The target is an archaeal Roadblock/LC7 domain-containing protein.

Target sequence: MLERLFVDLVQHQGVIEATLFESDGFVLYTSSTNGRPPSLSTFEDCRKAMGTNDTMTLVMEEGYVLLRNTPLGILSVKCERAANLGSIRLTLDAISWT

Starting nanobody, numbered sequentially along the chain: QVQLVETGGGLVQAGGSLRLSCAASGNISIFYGLGWYRQAPGKQRELVAAIRIGGVKFYADSVQGRFTISRDNAKNAVYLQMNSLTPEDTAVYFCNAELQISRNPFDREDYWGQGTQVTVSS

In silico complex, binder last:
Amino acid sequence: MLERLFVDLVQHQGVIEATLFESDGFVLYTSSTNGRPPSLSTFEDCRKAMGTNDTMTLVMEEGYVLLRNTPLGILSVKCERAANLGSIRLTLDAISWT
Amino acid sequence: QVQLVETGGGLVQAGGSLRLSCAASGNISIFYGLGWYRQAPGKQRELVAAIRIGGVKFYADSVQGRFTISRDNAKNAVYLQMNSLTPEDTAVYFCNAELQISRNPFDREDYWGQGTQVTVSS
């Protein structure tokens, strides 16, 4: 069911993976096929960085992570360095959470 | 006891640039995180940008691409370069430092500066 919300996002050029965390850090969804979820300390770092913001961008040497507060939790989208962030953000904004 | 002092605020016209500086009383290389928050009248304080130990930079989407956070360990300073300013950027800007106070990575203590006013005229 959740996979259908993210089909366009995870197929978007430049998107490496997407992970949806609940408020307590439980992984509701991940596009990662290796079966290893992100760590709880990774989730806590994202939550602290966001604070009261609904949208944030992490900038790293290897690429970007787009963060979103959603009704289901925090969505984390790992992107390649060369990714078109504007296009990915439009795809994110098109997701219907109802 | 860590003290943070912001400088570089002021009045600037829309489209202009400012560079905020934050001087720390201690060695900033020991801080887990360094950042800038802002508070506009009648609004909650919000994170603008942060830099973590290891070099990862966090930006609010409203400033990403326009603002750049950096640190200079030799000068014991943190900077926020603000380009393409708009009236919506008008706020008091606060420097923040986060110190890990034990081997537990969740035991962190925040330090705050007094703030510097940034005003962007239309």

All structures and binding effects here are computed rather than measured, and could be wrong.

## Trial 1: Position 52

The binder receives phenylalanine in place of Arg52, and its predicted grip loosens sharply. In CDR2, the arginine forms a salt bridge with Asp45 on a target helix. A neutral ring cannot do that, and the variant finds no reliable binding position.

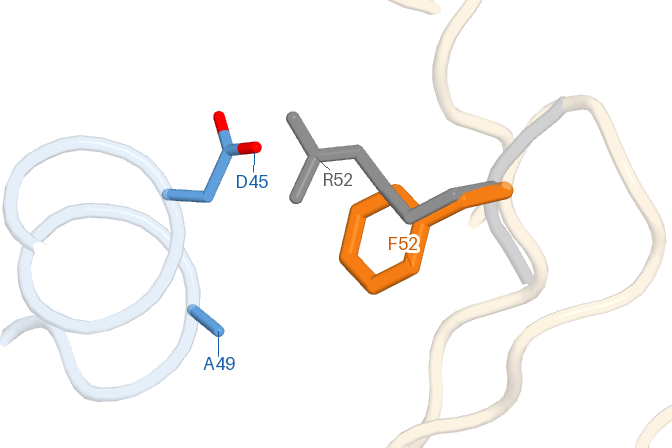
Phenylalanine (new, orange) in place of Arg52 (old, gray), overlaid on the earlier pose, with target Asp45 and Ala49 in blue. The close-ups each come from a single predicted structure, whose polar contacts are dashed; the text follows the consensus of the predictions, so the two can differ.

## Trial 2: Position 52

Glutamine in place of Arg52 seems to hurt predicted binding badly. Again, no convincing complex emerges. Glutamine can donate hydrogen bonds but has no charge, suggesting that polarity alone is not enough beside target Asp45.

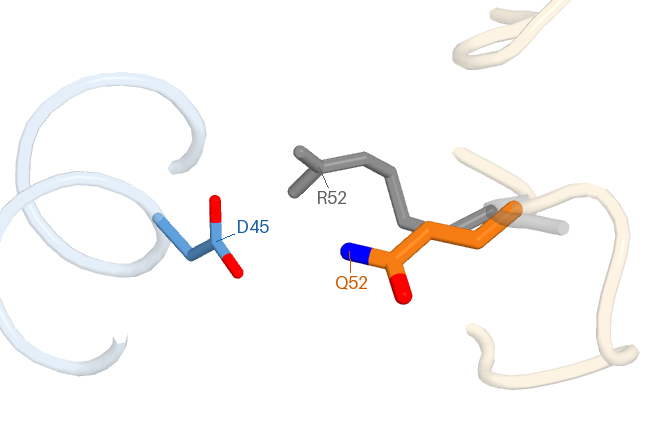
Glutamine in place of Arg52, overlaid on the earlier pose near target Asp45.

## Trial 3: Position 58

Lysine in place of Phe58: a far worse binder, by prediction. This CDR2 ring rests against the target's Ala49 and Leu58, while the variant's placement is uncertain. A charge is probably costly on that greasy patch.

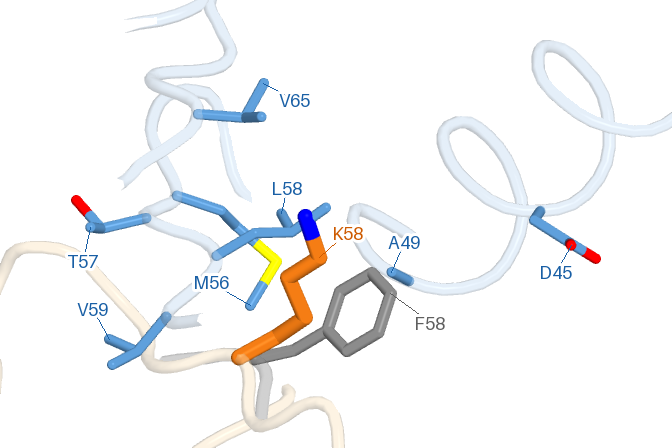
Lysine in place of Phe58, overlaid on the earlier pose near target Ala49, Met56 and Leu58.

## Trial 4: Position 108

With aspartate in place of Arg108, one would expect weaker binding than from the best design so far. This CDR3 arginine pairs with target Asp45, despite the nearby positive charge of target Lys48. Aspartate holds on to neither, and binder Phe106 leaves target Ser41 and Glu44. Losing the salt bridge likely contributes.

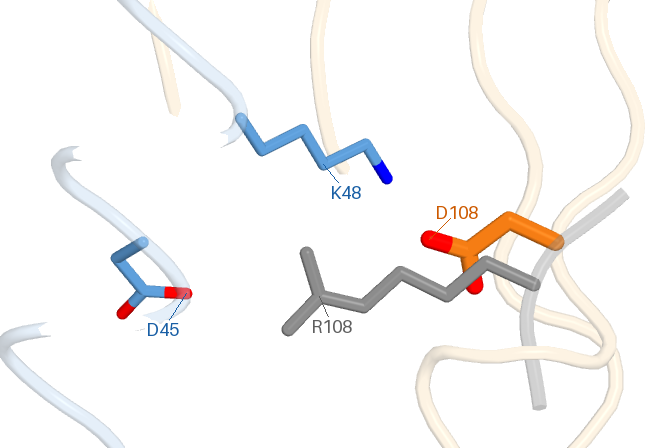
Aspartate in place of Arg108, with target Asp45 and Lys48.

## Trial 5: Position 57

The binder gets methionine in place of Lys57, and its modelled grip tightens. Both residues make a backbone hydrogen bond with Val59 on a target strand, but methionine also leans against that valine. The added nonpolar contact may help, and this becomes the best design so far.

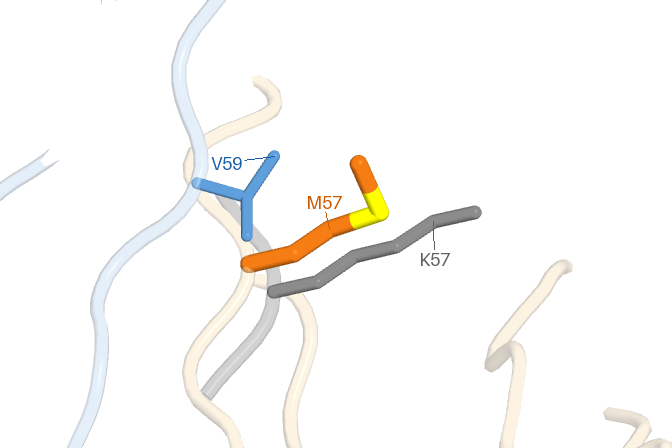
Methionine in place of Lys57, with target Val59.

## Trial 6: Position 32

Valine in place of Tyr32 looks like a large help to predicted binding. The CDR1 tyrosine touches and hydrogen-bonds to target Asp45, whereas valine makes no lasting contact. Binder Phe58 now reaches target Asp45 and Cys46, and binder Leu47 gains a backbone hydrogen bond to target Thr52, though binder Phe106 leaves target Ser41. Removing the bulky ring may let the surfaces settle together. Val32 is carried forward.

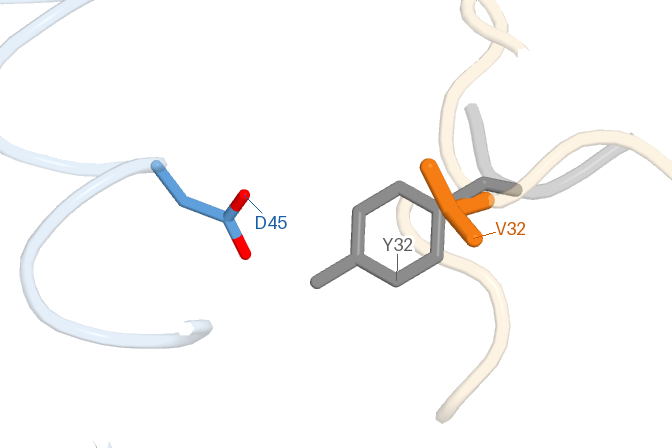
Valine in place of Tyr32, with target Asp45.

## Trial 7: Position 57

Lysine in place of Met57: essentially no change in predicted binding. This reversal keeps the backbone bond to target Val59 and gives up the side-chain contact. With Val32 present, that contact apparently matters little. Met57 stays.

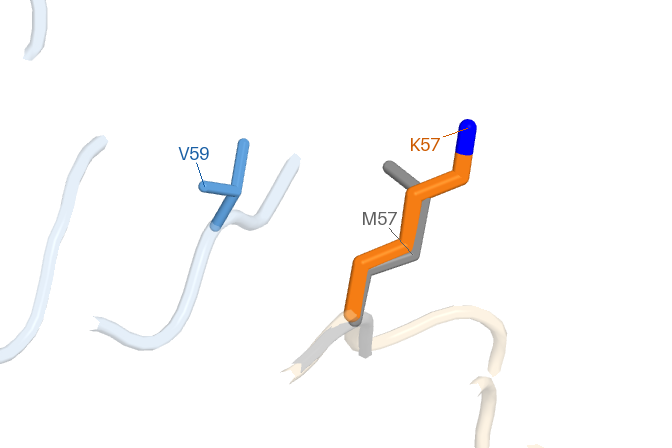
Lysine in place of Met57, with target Val59.

## Trial 8: Positions 59 and 108

With phenylalanine in place of Tyr59 and serine in place of Arg108, one would expect far weaker binding. Phe59 preserves the tyrosine's backbone bond to target Thr57 and its contact with target Val59. Ser108 only grazes target Lys48, losing the arginine's hydrogen bond to target Ser41 and salt bridge to Asp45. Either mutation could be responsible, and both are dropped.

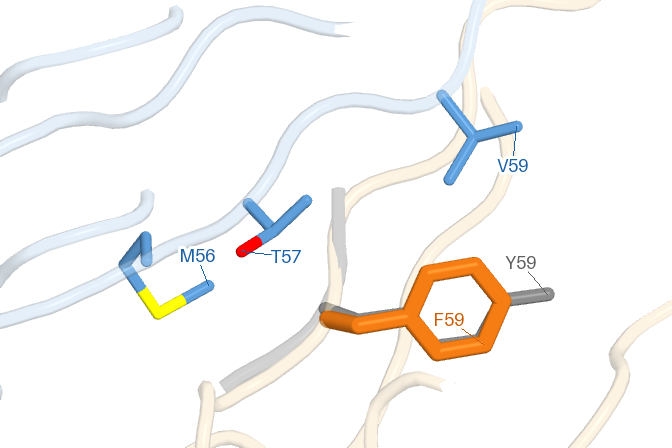
Phenylalanine in place of Tyr59, with target Met56, Thr57 and Val59.

## Trial 9: Position 52

The binder takes leucine in place of Arg52, and its computed grip becomes much looser. Arginine both lies against target Asp45 and pairs with its charge. Leucine offers only nonpolar bulk, and no dependable arrangement results, again pointing to a need for positive charge.

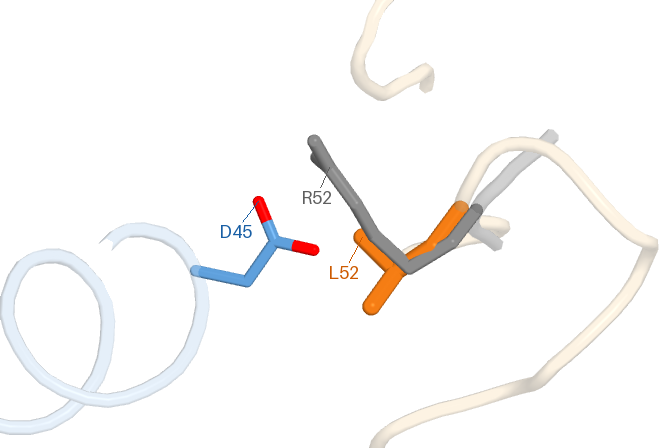
Leucine in place of Arg52, overlaid on the earlier pose near target Asp45.

## Trial 10: Position 110

Asparagine in place of Asp110 appears to do serious harm to predicted binding. The CDR3 aspartate forms a salt bridge with target Lys48, while its neutral lookalike makes no stable contact. Binder Arg52 and Phe58 also fit less snugly against target Asp45, so the charge pair may steady its surroundings.

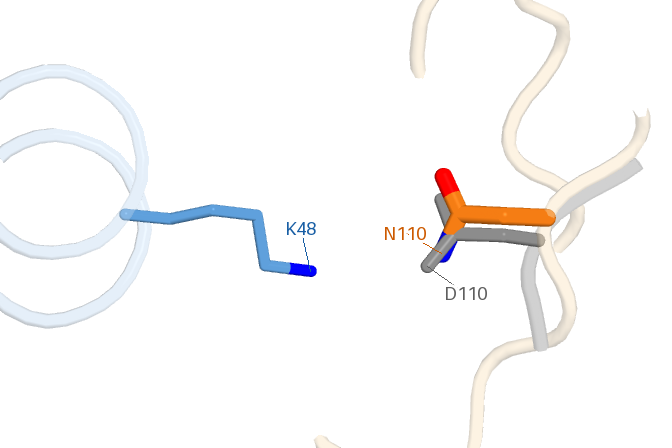
Asparagine in place of Asp110, with target Lys48.

## Trial 11: Positions 55 and 106

Serine in place of Gly55, with methionine in place of Phe106: a much poorer predicted binder. Serine, like the CDR2 glycine, only brushes target Val59. Phenylalanine covers target Leu40 and Glu44, but methionine keeps just Glu44. Binder Leu47 also loses its bond to target Thr52. The two mutations' effects cannot be separated.

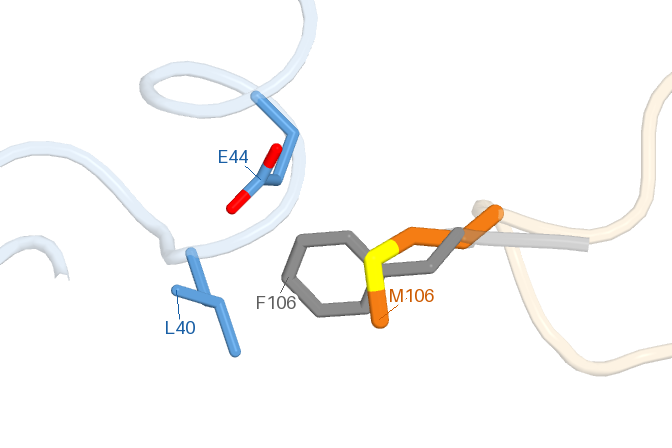
Methionine in place of Phe106, with target Leu40 and Glu44.

## Trial 12: Positions 55 and 106

With phenylalanine in place of Gly55 and threonine in place of Phe106, expect much weaker binding than from the best design so far. The new ring hardly meets target Val59, and threonine retains target Glu44 but not Leu40. Binder Phe58 also slips off target Met56. Again, neither mutation can be singled out.

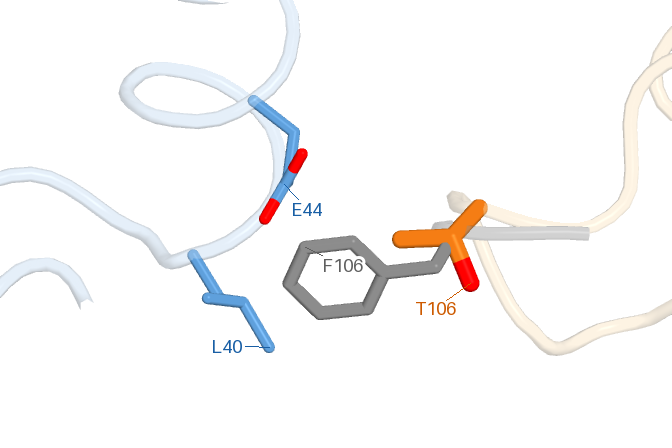
Threonine in place of Phe106, with target Leu40 and Glu44.

## Trial 13: Position 55

The binder is given histidine in place of Gly55, and its predicted grip loosens. Histidine merely skims target Val59 and Met60, while binder Phe106 loses target Leu40. These contacts explain little, though glycine may allow a loop shape that larger residues strain.

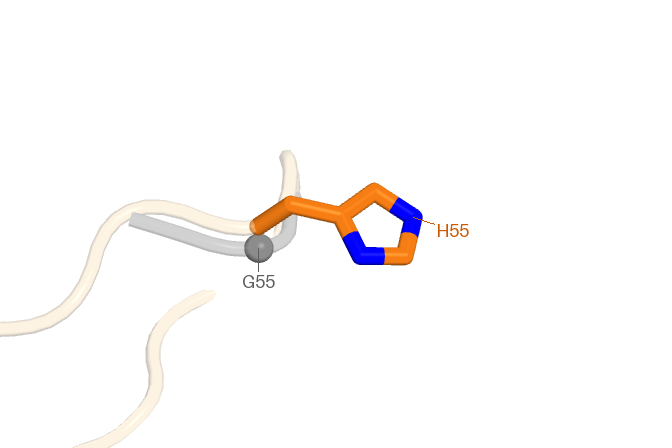
Histidine in place of Gly55, with no target residue close enough to draw.

## Trial 14: Position 59

Leucine in place of Tyr59 seems to hurt greatly in the model. It keeps the backbone bond to target Thr57 and the contact with target Val59, so local contacts do not explain the drop. As in trial 8, binder Leu47, Arg52 and Glu98 lose contacts along the target's helix. Perhaps tyrosine helps position the whole binding face.

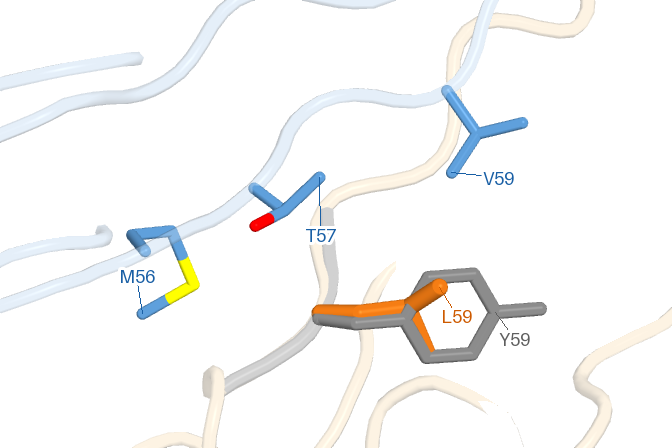
Leucine in place of Tyr59, with target Met56, Thr57 and Val59.

## Trial 15: Positions 52 and 106

Lysine in place of both Arg52 and Phe106: a better predicted binder. Lys52 still lies against target Asp45, though without the salt bridge. Lys106 gives up target Leu40 and stays beside Glu44. Both put positive charge near acidic residues, which may suit this helix, but neither can be credited alone. Both join the best design so far.

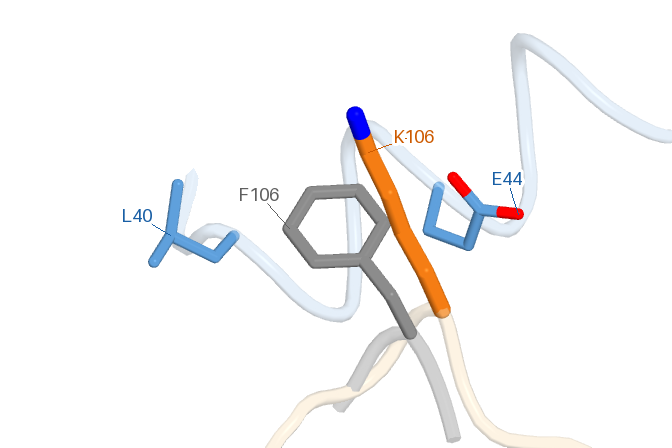
Lysine in place of Phe106, with target Leu40 and Glu44.

## Trial 16: Positions 55 and 58

With tyrosine in place of Gly55 and histidine in place of Phe58, one would expect far weaker binding. Glycine has little contact to lose, but Phe58 spans target Asp45, Cys46, Ala49, Met56 and Leu58. The variant has no trustworthy placement. A more polar ring at 58, bulk at 55, or both could be the cause.

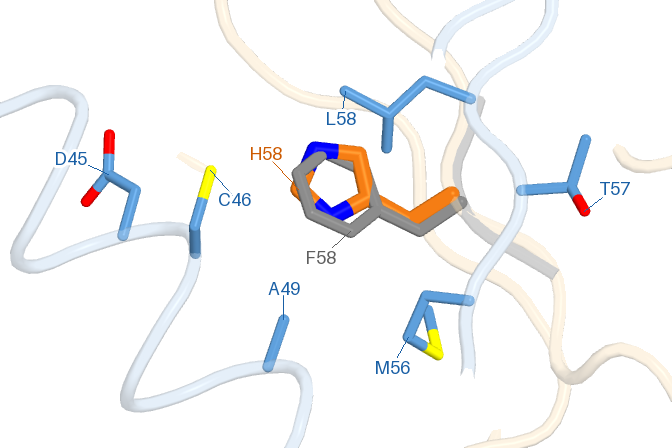
Histidine in place of Phe58, with target Asp45, Cys46, Ala49, Met56, Thr57 and Leu58.

## Trial 17: Position 56

The binder receives asparagine in place of Val56, and its modelled grip slackens drastically. Valine nestles against target Leu58 and Met60, while asparagine makes no sustained contact. The binder shifts, gaining a salt bridge from its Lys52 to target Asp45 but losing backbone bonds to target Thr52, Asn53 and Val59. The valine probably acts as a nonpolar anchor.

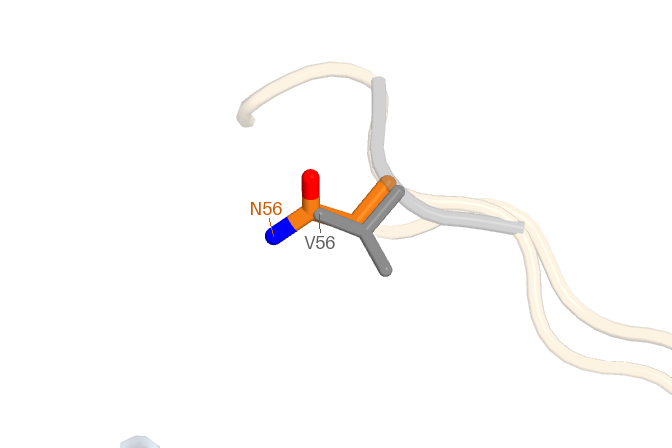
Asparagine in place of Val56, with the old binder overlaid on the new pose and no target residue close enough to draw.

## Trial 18: Position 98

Lysine in place of Glu98 appears very damaging to predicted binding. Although near the like-charged target Asp45, this CDR3 glutamate rests against target Lys48 and forms a salt bridge with it. Reversing the charge likely turns that attraction into repulsion, and no credible complex emerges.

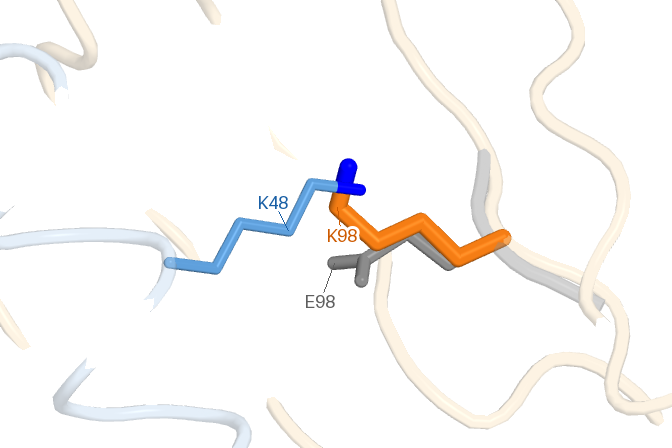
Lysine in place of Glu98, overlaid on the earlier pose near target Lys48.

## Trial 19: Positions 52 and 106

Histidine in place of Lys52, with tyrosine in place of Lys106: a far worse binder, as modelled. Histidine loses contact with target Asp45. Tyrosine keeps target Glu44, touches Leu40 and hydrogen-bonds to that leucine's backbone, but this does not rescue the pair. Losing charge at 52 fits earlier trials, though it is not isolated here.

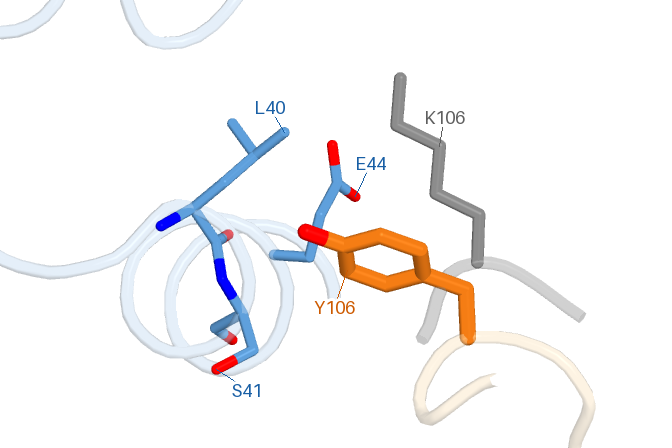
Tyrosine in place of Lys106, with target Leu40, Ser41 and Glu44.

## What this target wants

The best design overall comes from trial 15 and carries Val32, Lys52, Met57 and Lys106. It is predicted to bind far better than the starting nanobody, with a confidently modelled interface.

Final sequence: QVQLVETGGGLVQAGGSLRLSCAASGNISIFVGLGWYRQAPGKQRELVAAIKIGGVMFYADSVQGRFTISRDNAKNAVYLQMNSLTPEDTAVYFCNAELQISRNPKDREDYWGQGTQVTVSS

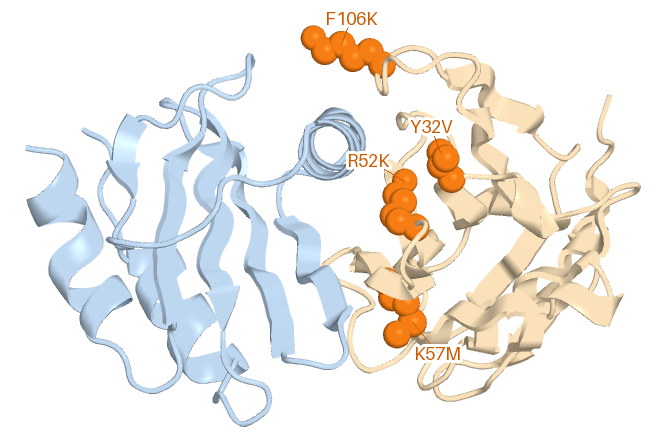
The final complex, with the target pale blue, the binder pale orange and side chains that differ from the start as orange spheres.

Along the target's helix, the predictions favor matched charges: positive residues at binder positions 52 and 108 near target Asp45, and acidic ones at 98 and 110 facing target Lys48. Lys106 fits beside target Glu44, though it was only tested alongside Lys52. At binder position 32, a small valine is strongly preferred to tyrosine.

Against the target's strand, they favor nonpolar Val56 and Phe58 on the binder, with Gly55 and Tyr59 retained. Binder positions 57 and 59 supply backbone hydrogen bonds, and 57 tolerates methionine or lysine. The binder's framework also contributes, although it was never varied: Leu47 meets target Ala49 and Met56, Asp61 pairs with target Arg68 and Arg89, and Gln64 hydrogen-bonds to that same Arg89.

The predictions argue against neutral residues at binder positions 52 and 110, charge reversals at 98 and 108, polar replacements at 56 and 58, and added bulk at 55.